# Shaping a nanobody against a Dabb family protein

The target is a Dabb family protein from Thiotrichales, possibly just one domain of it. The binder is a 113-residue nanobody, numbered sequentially rather than by an antibody scheme. All structures and outcomes here are computed, and none has been measured.

Target sequence: MFKHCVFVKFNPSVSETERQKIYSQLEALREQLSGWLGFVAGANITTEVGMDKGYNGGFIIDFADEAALQAYQDNATHKQIAAQLVAAAQGGVEGIMVFDMHLA

Starting design: DVQLVESGGGLVQPGGSLRLSCAASESIADIWLLAWYRQGPGEQRELVAVILDDGFTVYADSVKGRFTISRDNAKNMVYLLMSNLRPEDTAVYYCNRGDGSPWGQGTQVTVSS

In silico complex, binder last:
């Protein structure tokens, strides 16, 4: 099982409503893909001062295997949603951290 | 790897137009994402526009309706057509593929009366 973790430094001008639109578009991809096991998204609510590093939101997708993760990454609709995320992030891709974790 | 060189900047009046060019040293046909960024004095570099290999585009809210990004894979060029320019558009503009590639020198755009 893989956890695809994506954390974002959203621009201050990007509202919570705009963030939710991006998350909803990502979750809707579940209908096009196999091996999609779970999706969570939300704001960074940490009270640990200085530990957020500016990352104020993000999402986690659980995939059954590497093939499912690869199919998600290659999906044309996902690529368009990723471009919207890049546009919403401070510094574009510099404001996005991707952490893929393999769970035995 | 692929080097991207920006040009076309200059001094322009408010309300004016300018087209920036980004010349690639190699084919851009297989480059998934190409983008324009800008950095104003004392500011962080910010995204302006994105274009994907299939032609899909995304714009920062501050430039929607005024700027147009395009790519010409046959000429290995990326363009930014800027219209209705405002003083706040004054910045050094950079073209990049957003994958950690080195930044070029950029091209200065100054919007001033």
């Amino acid at each position: 099982m893989f956890k695809h973790c994506v954390f974002v430094k959203f621009n201050p001008s990007v509202s919570e409503t705009e963030r939710q639109k991006i998350y909803s578009q990502l979750e809707a991809l579940r209908e096009q893909l196999s091996g999609w096991l779970g999706f969570v998204a939300g704001a960074n609510i940490t009270t640990e001062v200085g530990m957020d590093k500016g990352y104020n939101g993000g999402f986690i997708i659980d995939f059954a295997d590497e093939a499912a993760l690869q199919a998600y990454q290659d999906n044309a609709t996902h690529k368009q949603i990723a471009a919207q995320l890049v546009a919403a992030a401070q510094g574009g891709v510099e404001g996005i951290m991707v952490f893929d974790m393999h769970l035995a | 790897d692929v080097q991207l060189v920006e040009s076309g900047g200059g001094l322009v009046q408010p309300g004016g137009s300018l087209r920036l060019s980004c010349a690639a040293s190699e084919s851009i046909a297989d480059i998934w994402l190409l983008a324009w960024y800008r950095q104003g004095p004392g500011e962080q570099r910010e995204l302006v526009a994105v274009i994907l290999d299939d032609g899909f585009t995304v714009y920062a809210d501050s430039v929607k309706g005024r700027f147009t990004i395009s790519r010409d894979n046959a000429k290995n060029m990326v363009y930014l057509l800027m219209s209705n320019l405002r003083p706040e558009d004054t910045a050094v503009y950079y073209c990049n593929r957003g994958d950690g590639s080195p930044w070029g020198q950029g091209t200065q755009v100054t919007v001033s009366s």

The starting design sits against a helical stretch of the target. Binder Trp32, in CDR1, rests on target Lys79 and Ala82. From the binder's CDR2, Leu52 meets Lys79, Gln80 and Ala83, Phe56 covers Gln80 and Ala83, and Val58 reaches Ala83, Gln84 and Ala87. Binder framework residue Leu47 lies on target Val86 and Ala87, while binder Asp61 sits near the like-charged target Glu18.

Every swap is in the binder. Each variant is built on the running best, initially the starting design, and compared with it.

## CDR1 and CDR2 along the helix

What happens with W32Q and V58L? Predicted affinity falls sharply, and the variant cannot be placed reliably on the target. Glutamine gives up the broad ring that lay against target Lys79 and Ala82, while leucine adds bulk near Ala83, Gln84 and Ala87. Either swap could be responsible.

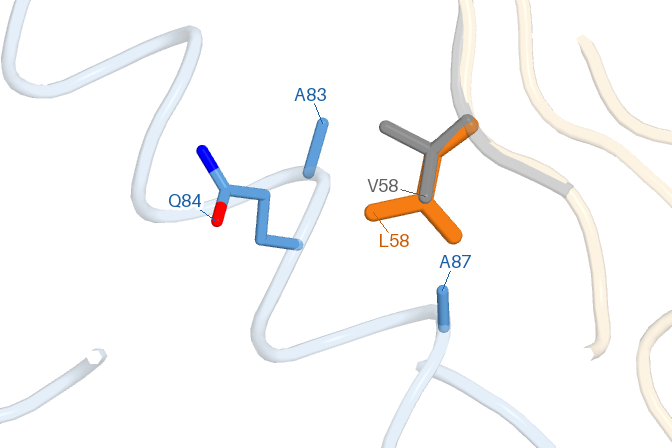
V58L laid onto the earlier pose near target Ala83, Gln84 and Ala87, with the old side chain gray, the new one orange and target residues blue. The close-ups each come from a single predicted structure, whose polar contacts are dashed; some don't hold up in repeat predictions, and the text doesn't count them.

How does W32F fare alongside S101E? The variant ranks far worse, with no dependable binding position. Phenylalanine is aromatic but offers target Lys79 and Ala82 less surface than tryptophan. Binder Ser101, in CDR3, had no lasting contact, though the added negative charge could still matter.

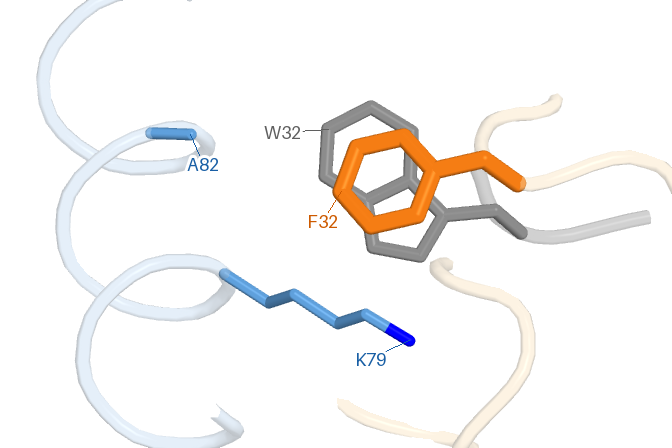
W32F beside target Lys79 and Ala82.

What about W32Y with D53I? This pair is predicted to weaken binding greatly, leaving the fit uncertain. Tyrosine also has a smaller ring system to lay on target Lys79 and Ala82, and isoleucine removes a CDR2 charge that had no stable partner. The shape of binder Trp32 seems important, although it has never been changed alone.

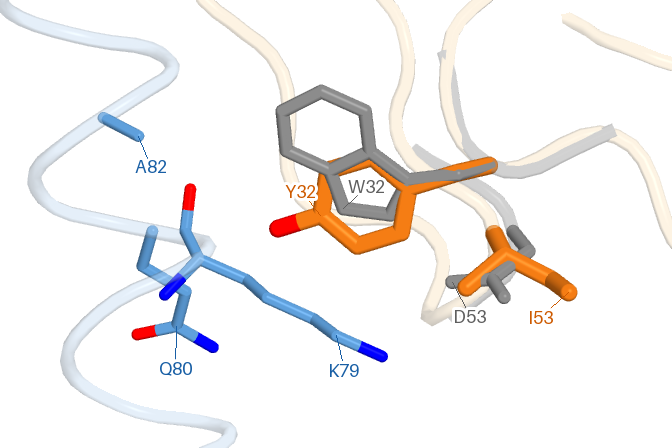
W32Y and D53I laid onto the earlier pose near target Lys79, Gln80 and Ala82.

What do L52S and G98R do? Predicted affinity drops steeply, and no convincing complex forms. Serine probably cannot replace leucine's nonpolar contact with target Lys79, Gln80 and Ala83. In CDR3, a long, charged arginine may also be hard to fit where glycine just brushed target Val93.

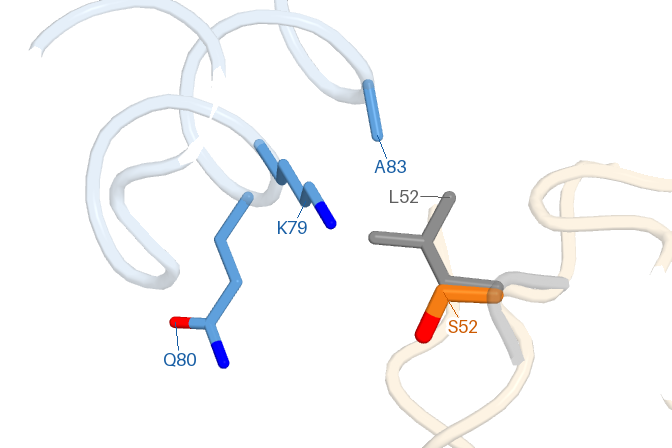
L52S laid onto the earlier pose near target Lys79, Gln80 and Ala83.

How does CDR2 take D54N and F56P? The variant ranks much worse, and its placement is unreliable. Binder Asp54 only grazed target Gln80, and asparagine keeps its size while dropping the charge. Proline is the more drastic swap, removing the aromatic cover over target Gln80 and Ala83 and constraining the backbone.

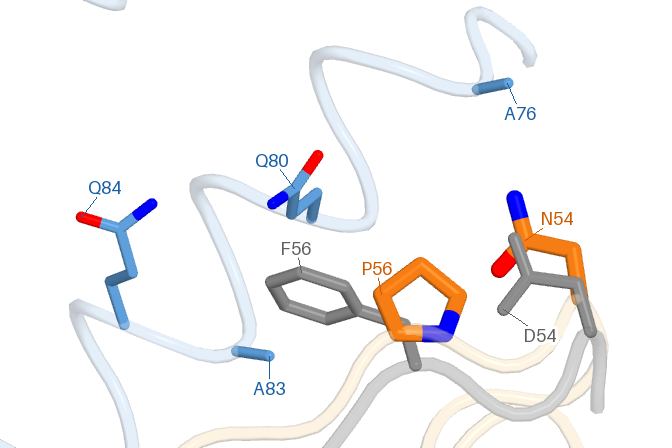
F56P and D54N near target Ala76, Gln80, Ala83 and Gln84.

## CDR3 near target Val93

What follows from G98A and D99Y? Together they are predicted to strengthen binding, and both are carried into the new running best. Binder Ala98 brushes target Val93 as glycine did, while Tyr99 loses aspartate's faint touch there and finds no steady partner. The contacts do not explain the gain, though alanine might make the loop less flexible.

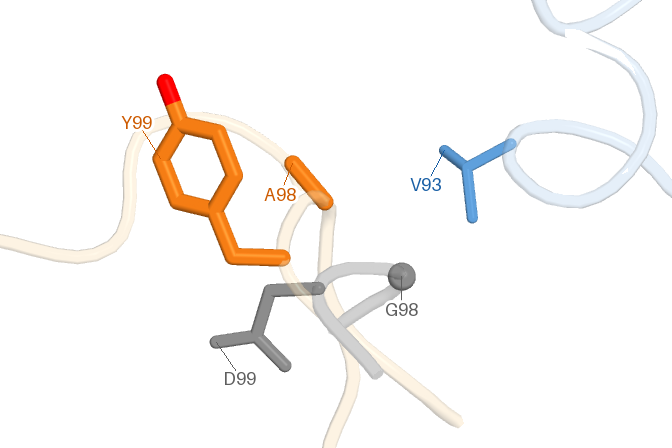
G98A and D99Y beside target Val93.

## The patch around target Ala83

How do L33Y, V50E and L52V work together? Predicted affinity rises, and all three join the running best. Binder Tyr33 in CDR1 and Glu50 in CDR2 rest on target Ala83, as leucine and valine did. The shorter Val52 keeps target Lys79 but lets go of Gln80 and Ala83, while target Gln84 passes from binder Val58 to Phe56.

Larger side chains at 33 and 50 with a smaller one at 52 may fit the helix better, but no single swap can take the credit.

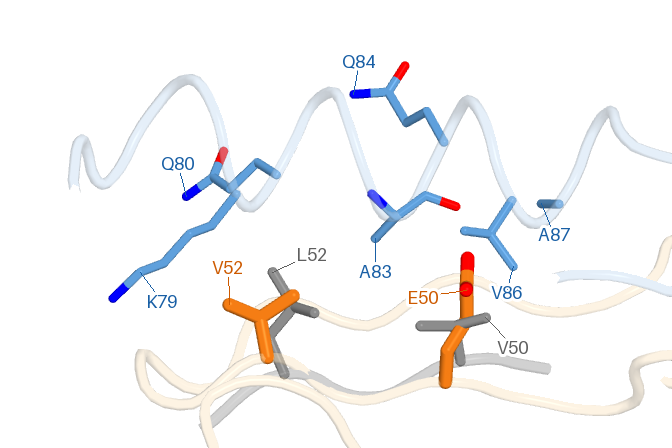
L52V and V50E along the target helix, including Lys79, Gln80, Ala83 and Val86.

## CDR3 and the edge of CDR1

What comes of L34M, G100L and S101K? The variant ranks far worse and finds no trustworthy position. None of the original residues, Leu34 in CDR1 or Gly100 and Ser101 in CDR3, held a steady target contact. Lost contacts therefore cannot explain the result, and a change in the binder's own shape is possible.

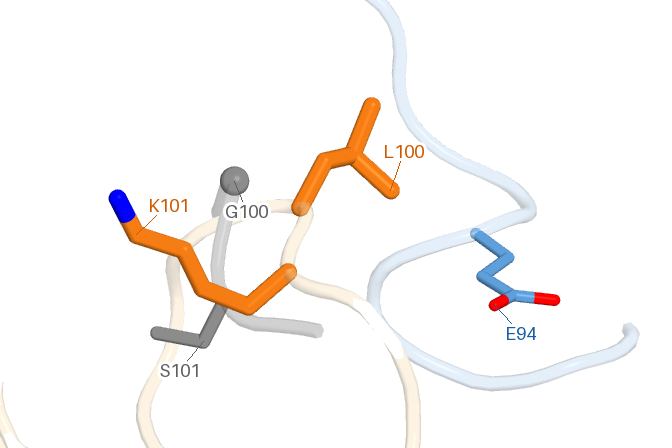
G100L and S101K laid onto the earlier pose near target Glu94.

Do G100L and S101K behave differently by themselves? Predicted affinity again falls a long way, with no clear placement. The CDR1 swap is thus not needed for the loss. These swaps add bulk and positive charge to a stretch of CDR3 that had no lasting hold on the target.

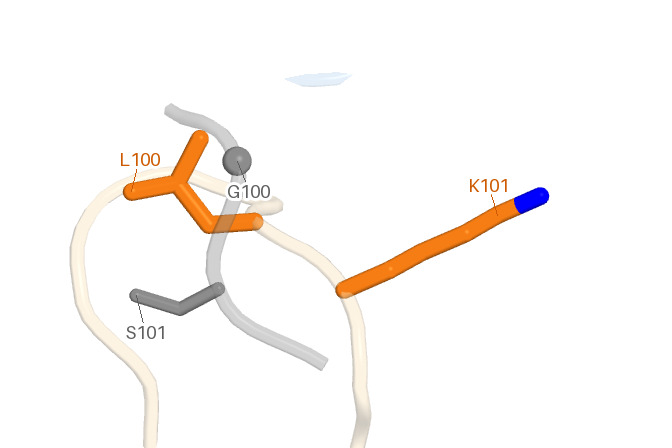
S101K and G100L laid onto the earlier pose, with no target residue close enough to draw.

And L34M with G100L? This pairing too is predicted to weaken binding greatly, and the complex remains uncertain. G100L is common to all three variants, making it the likeliest cause, though it is never tried alone. Glycine allows backbone turns that leucine resists, and CDR3 may need one here.

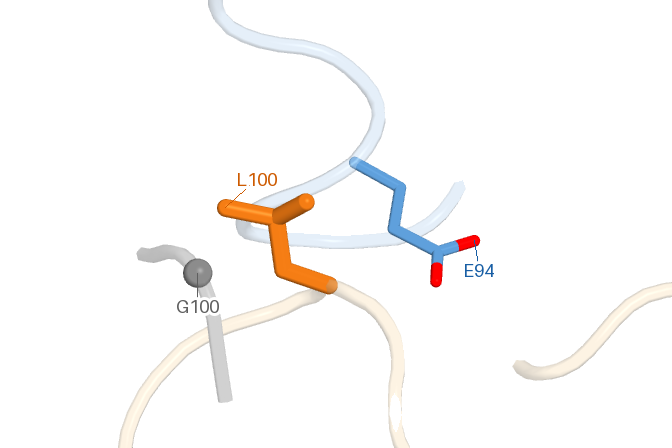
G100L laid onto the earlier pose near target Glu94.

## CDR2 over target Lys79 and Ala83

What is the effect of V52E and V58W? The variant ranks much worse, without a credible fit. Glutamate might pair with target Lys79, but it replaces valine's nonpolar contact and adds charge beside binder Asp53 and Asp54. Tryptophan may simply be too large where binder Val58 sat on target Ala83.

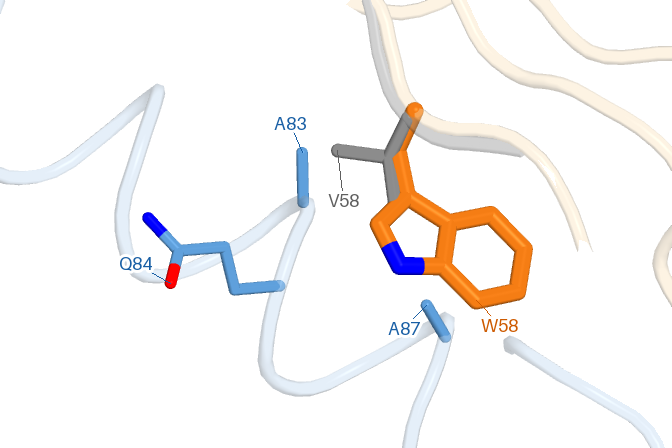
V58W laid onto the earlier pose near target Ala83, Gln84 and Ala87.

## CDR3 positions 99 and 101

What do Y99D and S101K bring? Predicted affinity rises, and this becomes the running best. Binder Tyr99, which by now lightly touched target Val98, returns to aspartate. Neither Asp99 nor Lys101 contacts the target steadily, so the cause is unclear. Lysine is evidently tolerated in this setting, which adds to the suspicion of G100L, and the earlier gain did not leave the design dependent on Tyr99.

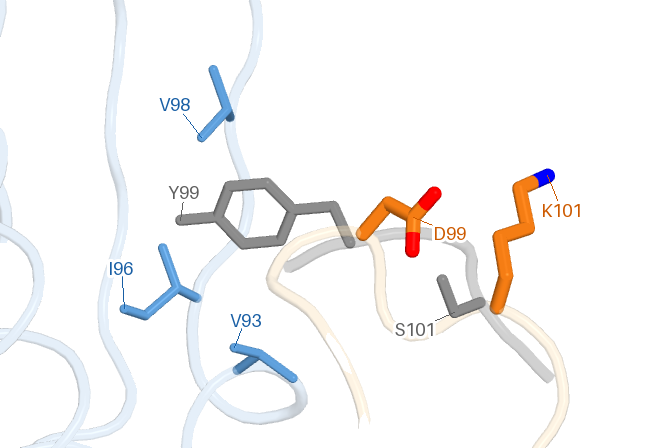
Y99D and S101K near target Val93, Ile96 and Val98.

## The helix-facing surface

How do E50Q and F56M fare? They are predicted to weaken binding substantially. Binder Gln50 stays on target Ala83 and gains a hydrogen bond to its backbone, but loses Val86. Met56 keeps target Gln80 and gives up the ring's contact with Ala83 and Gln84. Binder Val52 and Val58 also come away from target Lys79 and Ala83, respectively. The new hydrogen bond apparently cannot make up for so much lost packing.

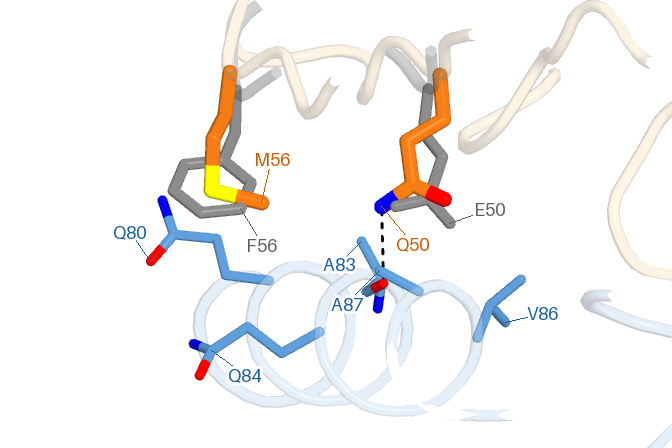
E50Q and F56M near target Gln80, Ala83, Gln84 and Val86.

What happens under E50W and V58S? The variant ranks far worse, and its position is in doubt. Tryptophan may crowd the space where binder Glu50 met target Ala83 and Val86, while serine removes valine's nonpolar contact with Ala83. Larger and smaller residues at binder position 58 have now all fared poorly, always in company with another swap.

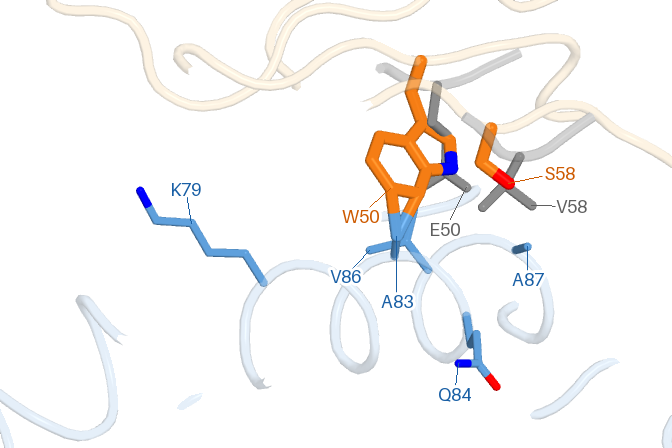
E50W and V58S near target Ala83, Gln84, Val86 and Ala87.

What does W32F do when paired with D53I? Predicted affinity falls heavily, and no reliable complex emerges. The ring against target Lys79 and Ala82 shrinks once more. In the running best, binder Asp53 forms a salt bridge with Lys79, which isoleucine cannot make, so both swaps plausibly loosen the hold on that lysine.

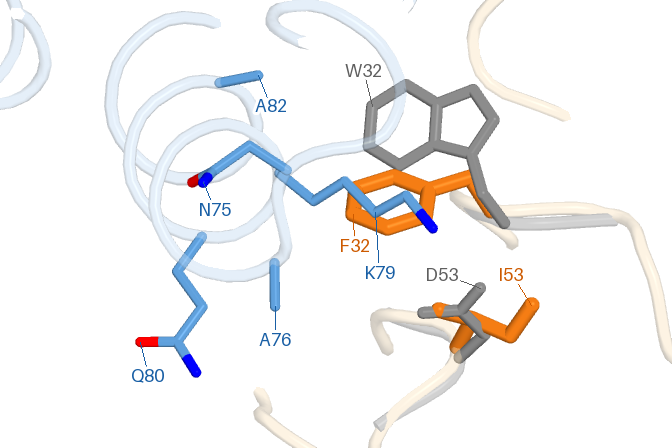
W32F and D53I laid onto the earlier pose near target Lys79, Gln80 and Ala82.

What of D53T with A98H? The variant ranks much worse and has no secure placement. Threonine is polar but uncharged, so it cannot keep the salt bridge to target Lys79. Histidine, like arginine earlier, puts a large side chain where a tiny one skimmed target Val93, and may not fit.

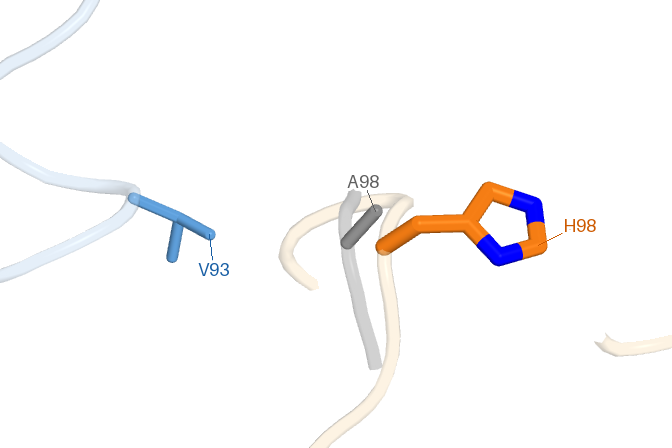
A98H laid onto the earlier pose beside target Val93.

How do Y33L, E50V and F56L turn out? They are predicted to weaken binding greatly, with no dependable fit. The first two restore starting residues, replacing binder Tyr33 on target Ala83 and Val93, and Glu50 on Ala83 and Val86. Leucine removes the ring spanning target Gln80, Ala83 and Gln84. All three side chains shrink, probably leaving the helix less well covered.

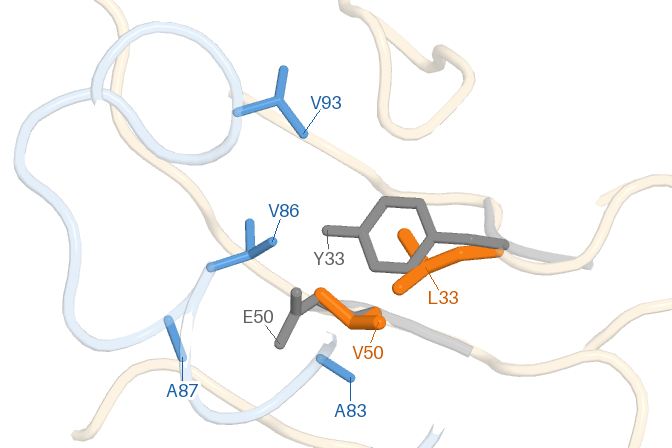
Y33L and E50V laid onto the earlier pose near target Ala83, Val86, Ala87 and Val93.

## The whole interface

The overall best is the variant made with Y99D and S101K. It differs from the start by L33Y, V50E, L52V, G98A and S101K, ranks far better, and has a confidently predicted interface.

Final design: DVQLVESGGGLVQPGGSLRLSCAASESIADIWYLAWYRQGPGEQRELVAEIVDDGFTVYADSVKGRFTISRDNAKNMVYLLMSNLRPEDTAVYYCNRADGKPWGQGTQVTVSS

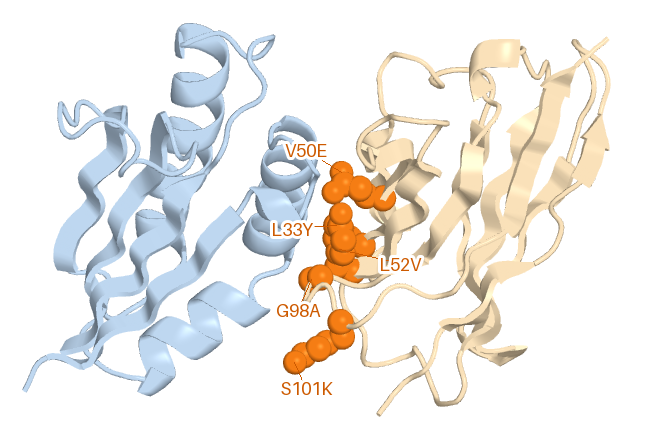
The final complex, with the target pale blue, the binder pale orange and side chains that differ from the start as orange spheres.

## What this target wants from a binder

The predictions favor close coverage of the target helix from Lys79 to Ala87, centered on Ala83. That means large aromatic side chains on the binder: Trp32 on Lys79 and Ala82, Tyr33 on Ala83 and Val93, and Phe56 across Gln80, Ala83 and Gln84. Compact, nonpolar Val52 and Val58 fill in against Lys79 and Ala83, while binder Leu47 and Glu50 extend the cover to Val86.

Polar partners complete the modelled interface. Binder Asp53 pairs with target Lys79, and Asp54 hydrogen-bonds to Gln80. In the binder's unchanged framework, Tyr37 rests on target Gly92 and hydrogen-bonds to the backbone of Val93, while target Glu94 takes a salt bridge from Arg45 and a hydrogen bond from Trp103.

In CDR3, the predictions favor a small residue at 98 and glycine at 100. They argue against shrinking the aromatics at 32, 33 and 56, removing the charge at 53, making 52 polar, resizing 58, or putting tryptophan at 50. Because every variant combined swaps, these preferences are inferred from patterns, and no single swap has been tested in isolation.